# Shaping a minibinder against bacteriophage 933W L0084

A phenylalanine in a loop at the end of the target chain marks this site, with a proline and several aspartates close by. The target is the Actinomycetes protein annotated as bacteriophage 933W L0084, or possibly one domain of it, and the binder is a helical protein of 87 residues.

Target sequence: MALPDIDLVRIRRWCDARVPEQLWEQVKIEADVEARHVTIVEVRPPWDGQGDHTRFPIARLRYTQTTGLWSLYWRDRNLKFHAYDIPPTPTVQVLLDYIDDSGDPIFFG

Starting binder: SSEPERRRQEPRAHPAAARFQKVFARRLGASEEERRRLGEFFLRAFRGLNRGDYPGVMRLLNMPFSPEARRELRAWAERAVALWKAQ

The starting binder meets target F108, P105 and their neighbours mainly through helices 1 and 4. Each trial makes one or two swaps in the best design so far, called the incumbent. All structures and outcomes here are computed estimates that await experimental confirmation.

## K22L

Binder K22, in helix 1, has no steady contact with the target. Does K22L strengthen the binder's hold?

No, predicted binding gets weaker, and the variant cannot be placed reliably on the target. The contacts do not explain the loss. The starting design remains the incumbent.

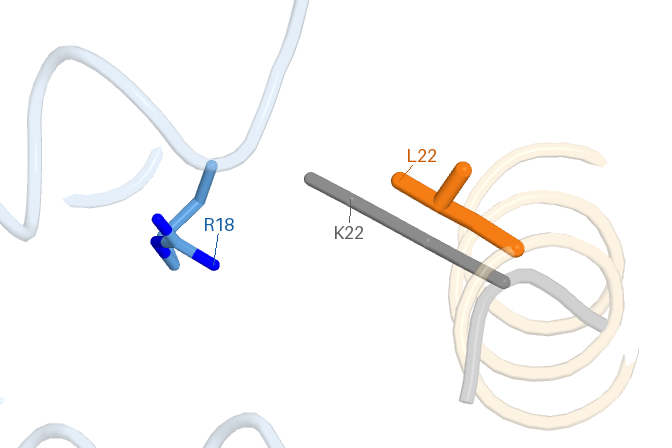
K22L near target R18, with the old side chain gray, the new one orange and target residues blue. Throughout, dashed lines are the polar contacts of just the one model drawn; the text goes by what most predictions agree on, which may be fewer bonds.

## L83E

Binder L83, in helix 4, rests against target P105 and I106. Does L83E make a better, worse or equivalent binder?

A worse one, by prediction, so leucine stays. No dependable bound arrangement emerges, probably because a charged carboxylate is costly to bury against these nonpolar side chains.

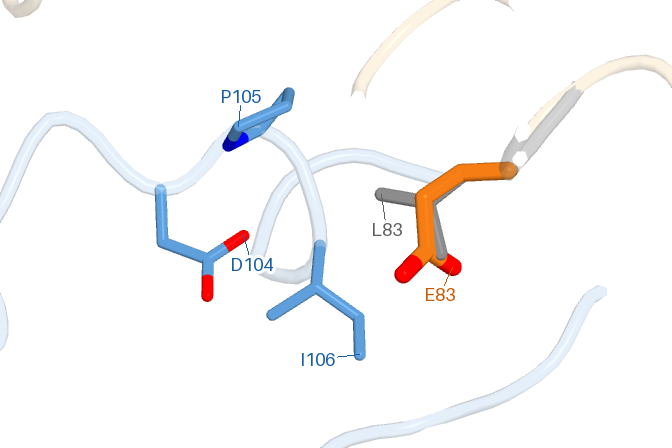
L83E laid onto the earlier pose, with target D104, P105 and I106.

## A16Y

Binder A16, in helix 1, touches target F108. Is binding lower or higher after A16Y?

Neither: computed binding is essentially the same, and the incumbent stands. The tyrosine keeps the F108 contact and hydrogen-bonds to target E42, while binder R19 gains a salt bridge to target D100. These polar contacts may only repay the cost of displacing water.

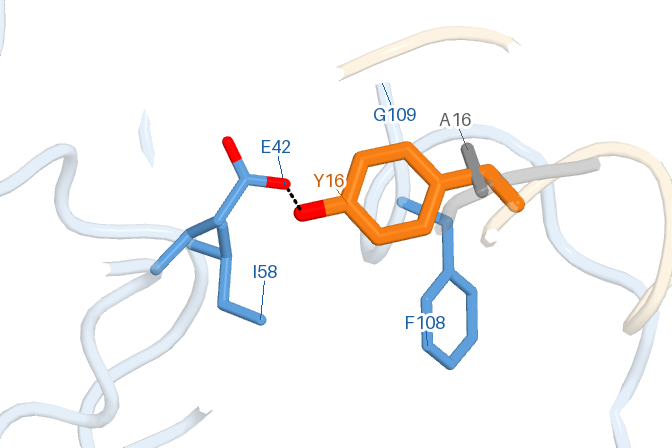
A16Y with target E42, I58, F108 and G109.

## R79M

Binder R79, in helix 4, lies against target P105 and forms a salt bridge with target D104. Does the R79M variant gain or lose affinity?

Neither: predicted affinity is about unchanged, so arginine stays. The binder adopts a different pose, with methionine against target L23 and Q26, which makes this a poor test of the salt bridge alone.

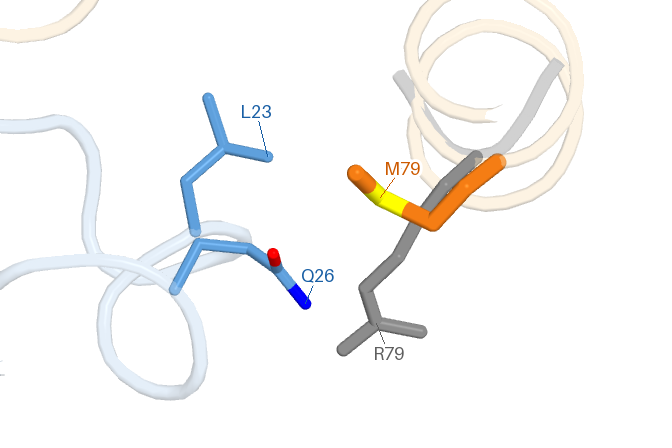
R79M with target L23 and Q26, the old binder laid onto the new pose.

## R12N+R26H

In helix 1, binder R12 grazes target R44, and binder R26 forms a salt bridge with target D101. Tighter or looser binding after R12N+R26H?

Looser, by prediction, and both swaps are dropped. The variant has no convincing pose. Losing positive charge opposite an acidic site is a plausible cause, but the effects of the swaps cannot be separated.

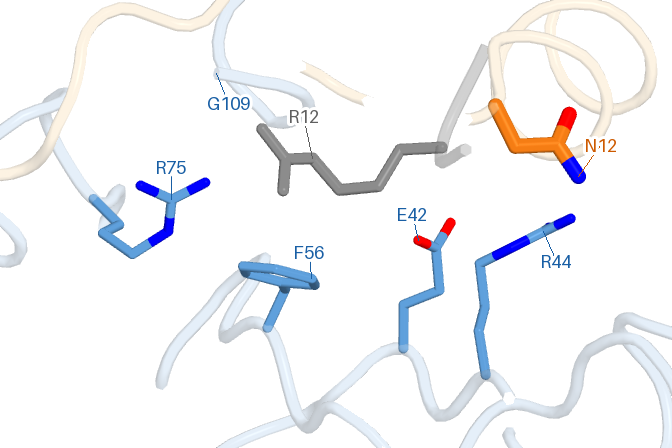
R12N laid onto the earlier pose, with target E42, R44, F56, R75 and G109.

## A16L+L83D

Binder A16 touches target F108, while binder L83 covers target P105 and I106. Does A16L+L83D strengthen binding?

No, modelled binding weakens, and the incumbent stands. The variant's placement is uncertain. Aspartate is the likelier culprit, since glutamate alone also hurts at position 83, though A16L may contribute.

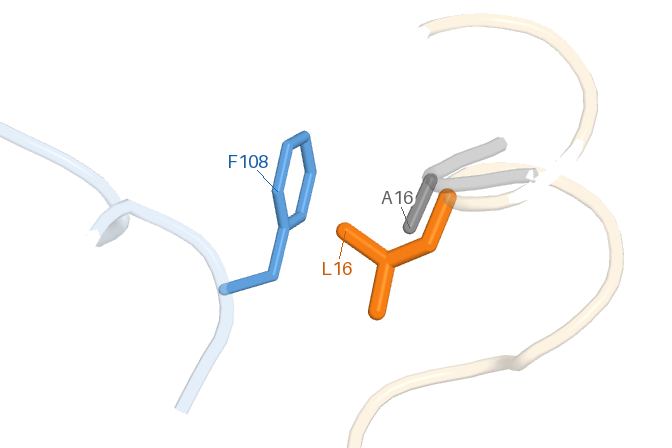
A16L laid onto the earlier pose, beside target F108.

## P11I

Binder P11, in helix 1, only brushes target R44. Is the P11I variant a better, worse or equivalent binder?

It is a better predicted binder and becomes the incumbent. The isoleucine makes no steady contact, but the pose shifts: the backbone of binder A13 hydrogen-bonds to target R44, and binder W84 and Q87 meet target R77 and D76, respectively. Proline lacks the amide hydrogen that helices use for bonding, so replacing it may let helix 1 settle differently.

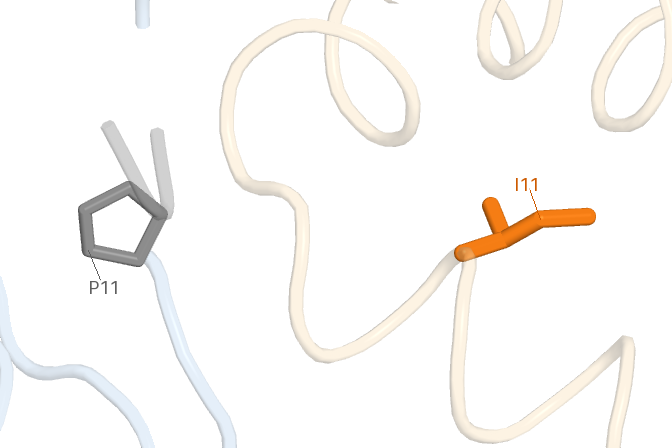
P11I, the old binder laid onto the new pose, with no target residue close enough to draw.

## P15L

In the new incumbent, binder P15 of helix 1 sits against target V19, V27 and I29. Is binding lower or higher after P15L?

Predicted binding is much higher, and the swap is carried forward. The pose shifts again, placing leucine on target V19 and P20. Binder R7 reaches target Q26, and binder R8 reaches target V27 while nearing the like-charged target R44. The contacts just gained by binder A13, W84 and Q87 disappear. Leucine probably supplies both a more regular helix and a good fit to this nonpolar patch.

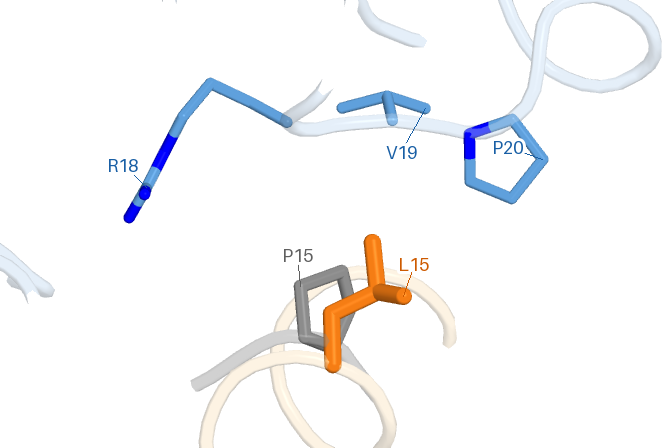
P15L with target R18, V19 and P20, the old binder laid onto the new pose.

## R8L

Binder R8, in helix 1, touches target V27 and R44 and forms a salt bridge with target E42. Does R8L gain or lose affinity?

Neither: computed affinity holds about level, and arginine stays. The leucine and binder R12 lie against target R44, while binder R7 and I11 lose contacts. Relief from repulsion by R44 may offset these losses and the missing salt bridge.

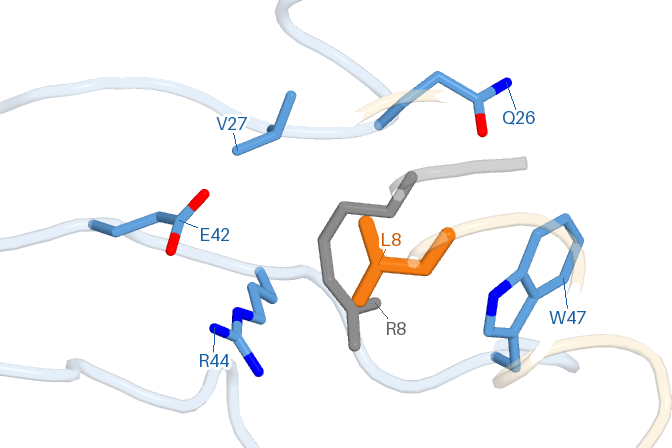
R8L with target Q26, V27, E42, R44 and W47.

## I11Y+R79W

Binder I11 now nestles among target L23, Q26 and V27, and binder R79 pairs with target D104 beside P105. Tighter or looser after I11Y+R79W?

Far looser, by prediction, so neither swap is kept. No reliable pose is found. The large rings may crowd the interface, and tryptophan cannot form the salt bridge, but neither swap can be singled out.

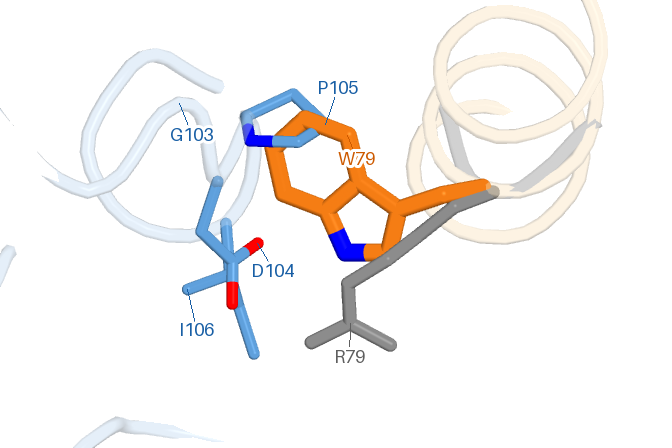
R79W laid onto the earlier pose, with target G103, D104, P105 and I106.

## I11E+L83I

Binder I11 contacts target L23, Q26 and V27, and binder L83 contacts target P105 and I106. Does I11E+L83I strengthen the hold?

No, predicted binding gets much weaker, and the incumbent stands. The glutamate turns to a salt bridge with target R44, and binder R7 and R8 let go of target Q26 and V27. Binder I83 keeps leucine's partners, so suspicion falls on the charge that replaces nonpolar packing at position 11.

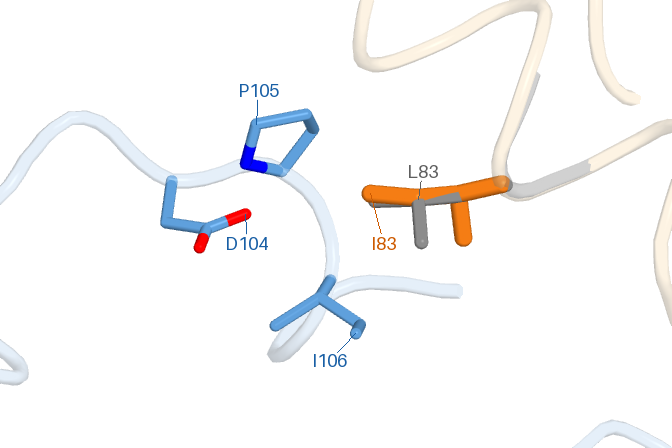
L83I with target D104, P105 and I106, the old binder laid onto the new pose.

## A80M

Binder A80, in helix 4, sits against target P105. Does A80M give a better, worse or equivalent binder?

A far worse one, as modelled, so alanine stays. Methionine touches target P105 and F108, but binder R7, I11 and L15 lose target Q26, V27 and P20, respectively. The longer side chain seems to act as a wedge that unseats helix 1.

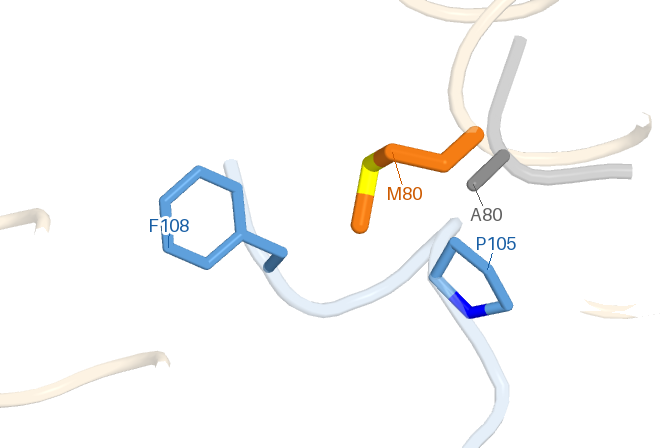
A80M with target P105 and F108.

## A16S+L83I

Binder A16 rests on target F108, and binder L83 on target P105 and I106. Is binding lower or higher after A16S+L83I?

Predicted binding is higher, and both swaps join the incumbent. Serine only skims F108, isoleucine keeps leucine's partners, and binder E5 gains contact with target W47. These small changes do not clearly explain the gain, and neither swap can take sole credit. The result does add to the suspicion that I11E causes the loss in I11E+L83I.

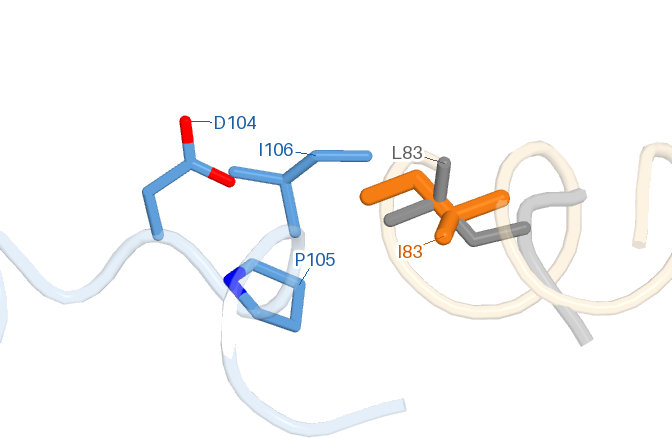
L83I with target D104, P105 and I106.

## K85S

Binder K85, near the end of helix 4, makes glancing contact with target R77. Does K85S gain or lose affinity?

Neither: expected affinity is about the same, and lysine stays. Serine has no steady partner, and binder E5 leaves target W47. Both lost contacts appear to be of little weight.

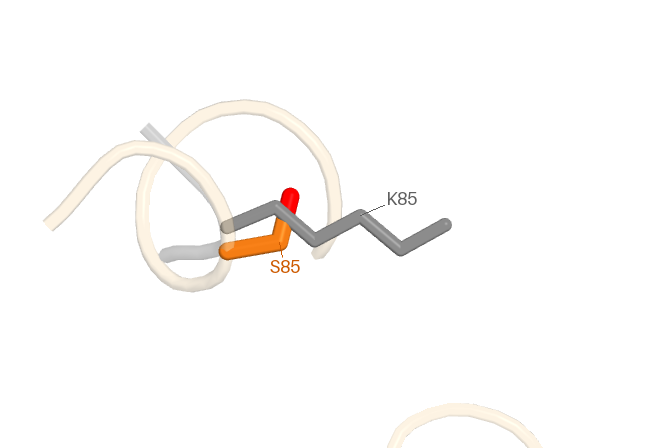
K85S, with no target residue close enough to draw.

## R12S

Binder R12 now forms a salt bridge with target E42 and hydrogen-bonds to the backbone of target F108 and G109, though it lies near the positive target R44. Tighter or looser after R12S?

Much looser, by prediction, so arginine stays. Serine scarcely reaches E42 or R44. Binder E5, R7 and I11 lose contacts, while binder P4 and R19 pick up target W47 and R18. Arginine's length and charged tip probably anchor helix 1 by bridging a target strand and the terminal loop.

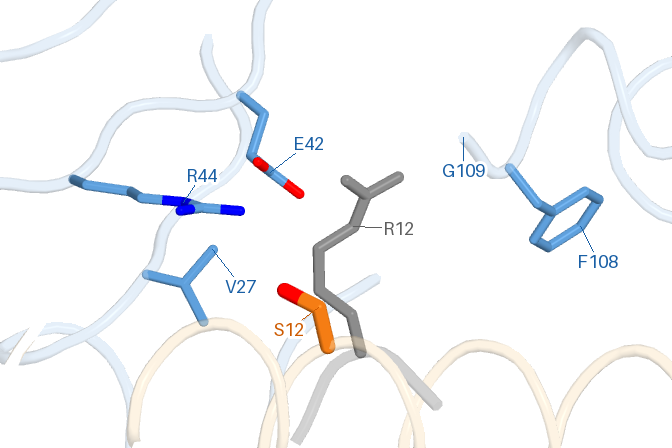
R12S with target V27, E42, R44, F108 and G109.

## L15F

Binder L15 lies on target V19 and P20. Does L15F strengthen binding?

No, computed binding gets far weaker, and leucine stays. The ring meets target P20 and L23 but leaves V19. Binder E5 loses target W47, and binder A86 loses its backbone hydrogen bond to target R77. Shape evidently matters alongside nonpolar character, and the ring may be too bulky for leucine's place.

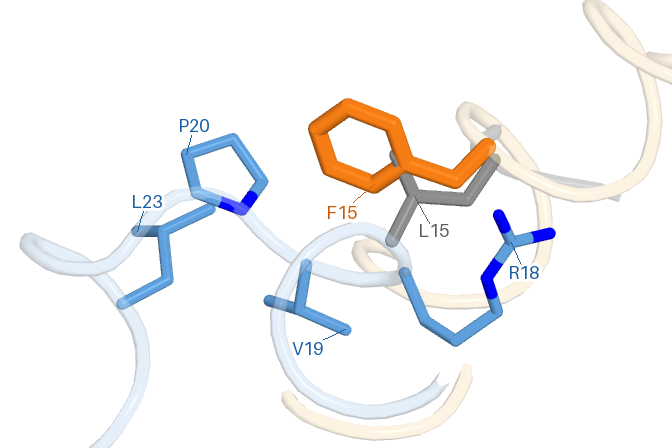
L15F with target R18, V19, P20 and L23.

## I83F

Binder I83 covers target P105 and I106. Is the I83F variant better, worse or equivalent?

Equivalent, by prediction, so isoleucine stays. Phenylalanine keeps I106 and trades P105 for target W74, while binder W84 takes up P105 and binder Q87 meets target R77. This spot seems able to accommodate several nonpolar shapes.

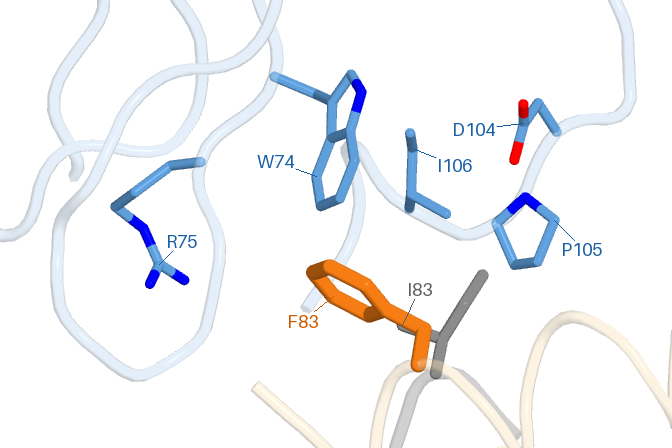
I83F with target W74, R75, D104, P105 and I106.

## K85G

Binder K85 only just reaches target R77. Is binding lower or higher after K85G?

Neither: modelled binding is essentially the same, and the incumbent stands. Glycine makes no lasting contact, and binder F46, in helix 2, slips off target F108. Together with K85S, this suggests that the side chain here contributes little.

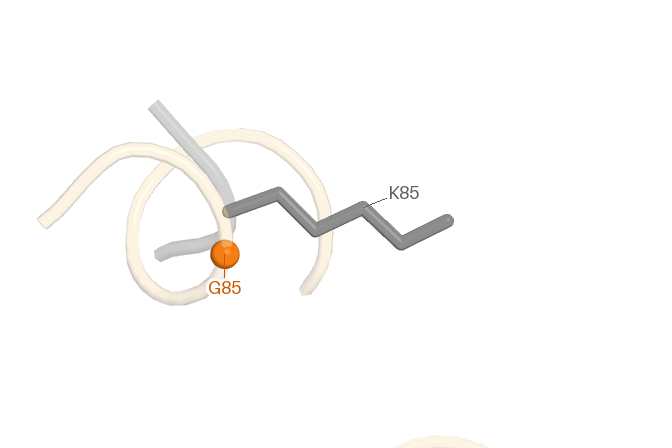
K85G, with no target residue near enough to show.

## I11P

Binder I11 fits against target L23, Q26 and V27. Does I11P, which restores the starting residue, gain or lose affinity?

It loses a great deal of predicted affinity, so isoleucine stays. Proline retains only Q26, and binder R7, L15 and F46 lose target Q26, P20 and F108, respectively. Binder R8 gains contact with target W47 and a backbone hydrogen bond to target R44. Proline likely both removes packing and distorts the helix that positions its neighbours.

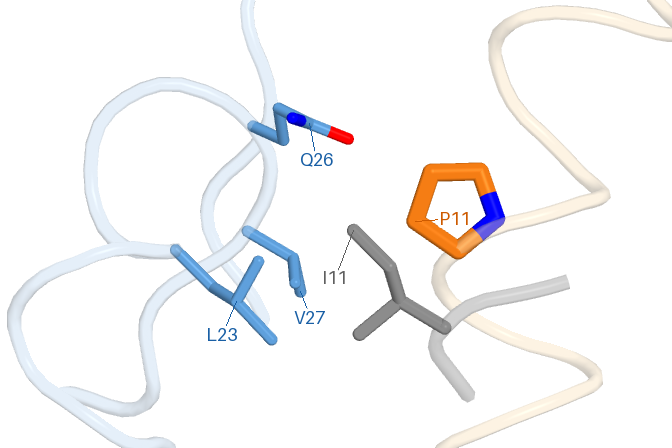
I11P with target L23, Q26 and V27.

## P11I+P15L+A16S+L83I

The best design overall carries these swaps and is predicted to bind far better than the start, with a confidently modelled interface.

Final binder: SSEPERRRQEIRAHLSAARFQKVFARRLGASEEERRRLGEFFLRAFRGLNRGDYPGVMRLLNMPFSPEARRELRAWAERAVAIWKAQ

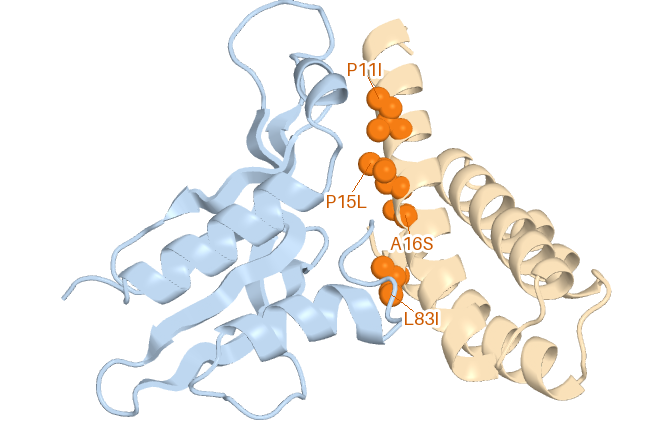
The whole final complex, with the target pale blue, the binder pale orange and side chains that differ from the start as orange spheres.

## What this target wants from a binder

In binder helix 1, the predictions favor medium-sized aliphatic side chains over proline: isoleucine at 11 against target L23, Q26 and V27, and leucine at 15 against target V19 and P20. Between them they favor arginine at 12, long enough to join target E42 to the backbone of target F108 and G109.

In helix 4, they favor a small residue at 80, facing target P105, and a nonpolar one at 83, beside target I106. Leucine, isoleucine and phenylalanine all serve at 83, and the gain with isoleucine is seen only alongside serine at 16. Binder F20, W76 and W84 also line the target's terminal loop, and binder R26 and R27 engage target D101, but none of these is tested alone. Positions 8 and 85 tolerate the swaps tried.

The predictions argue against proline at binder positions 11 or 15, phenylalanine at 15, methionine at 80, a short side chain at 12 and an acid at 83. Glutamate and tyrosine at 11 are suspect, though tried only in pairs, and K22L warns that a residue without steady contacts can still matter. Above all, they disfavor a new local contact that comes at the price of pulling helix 1 from its seat.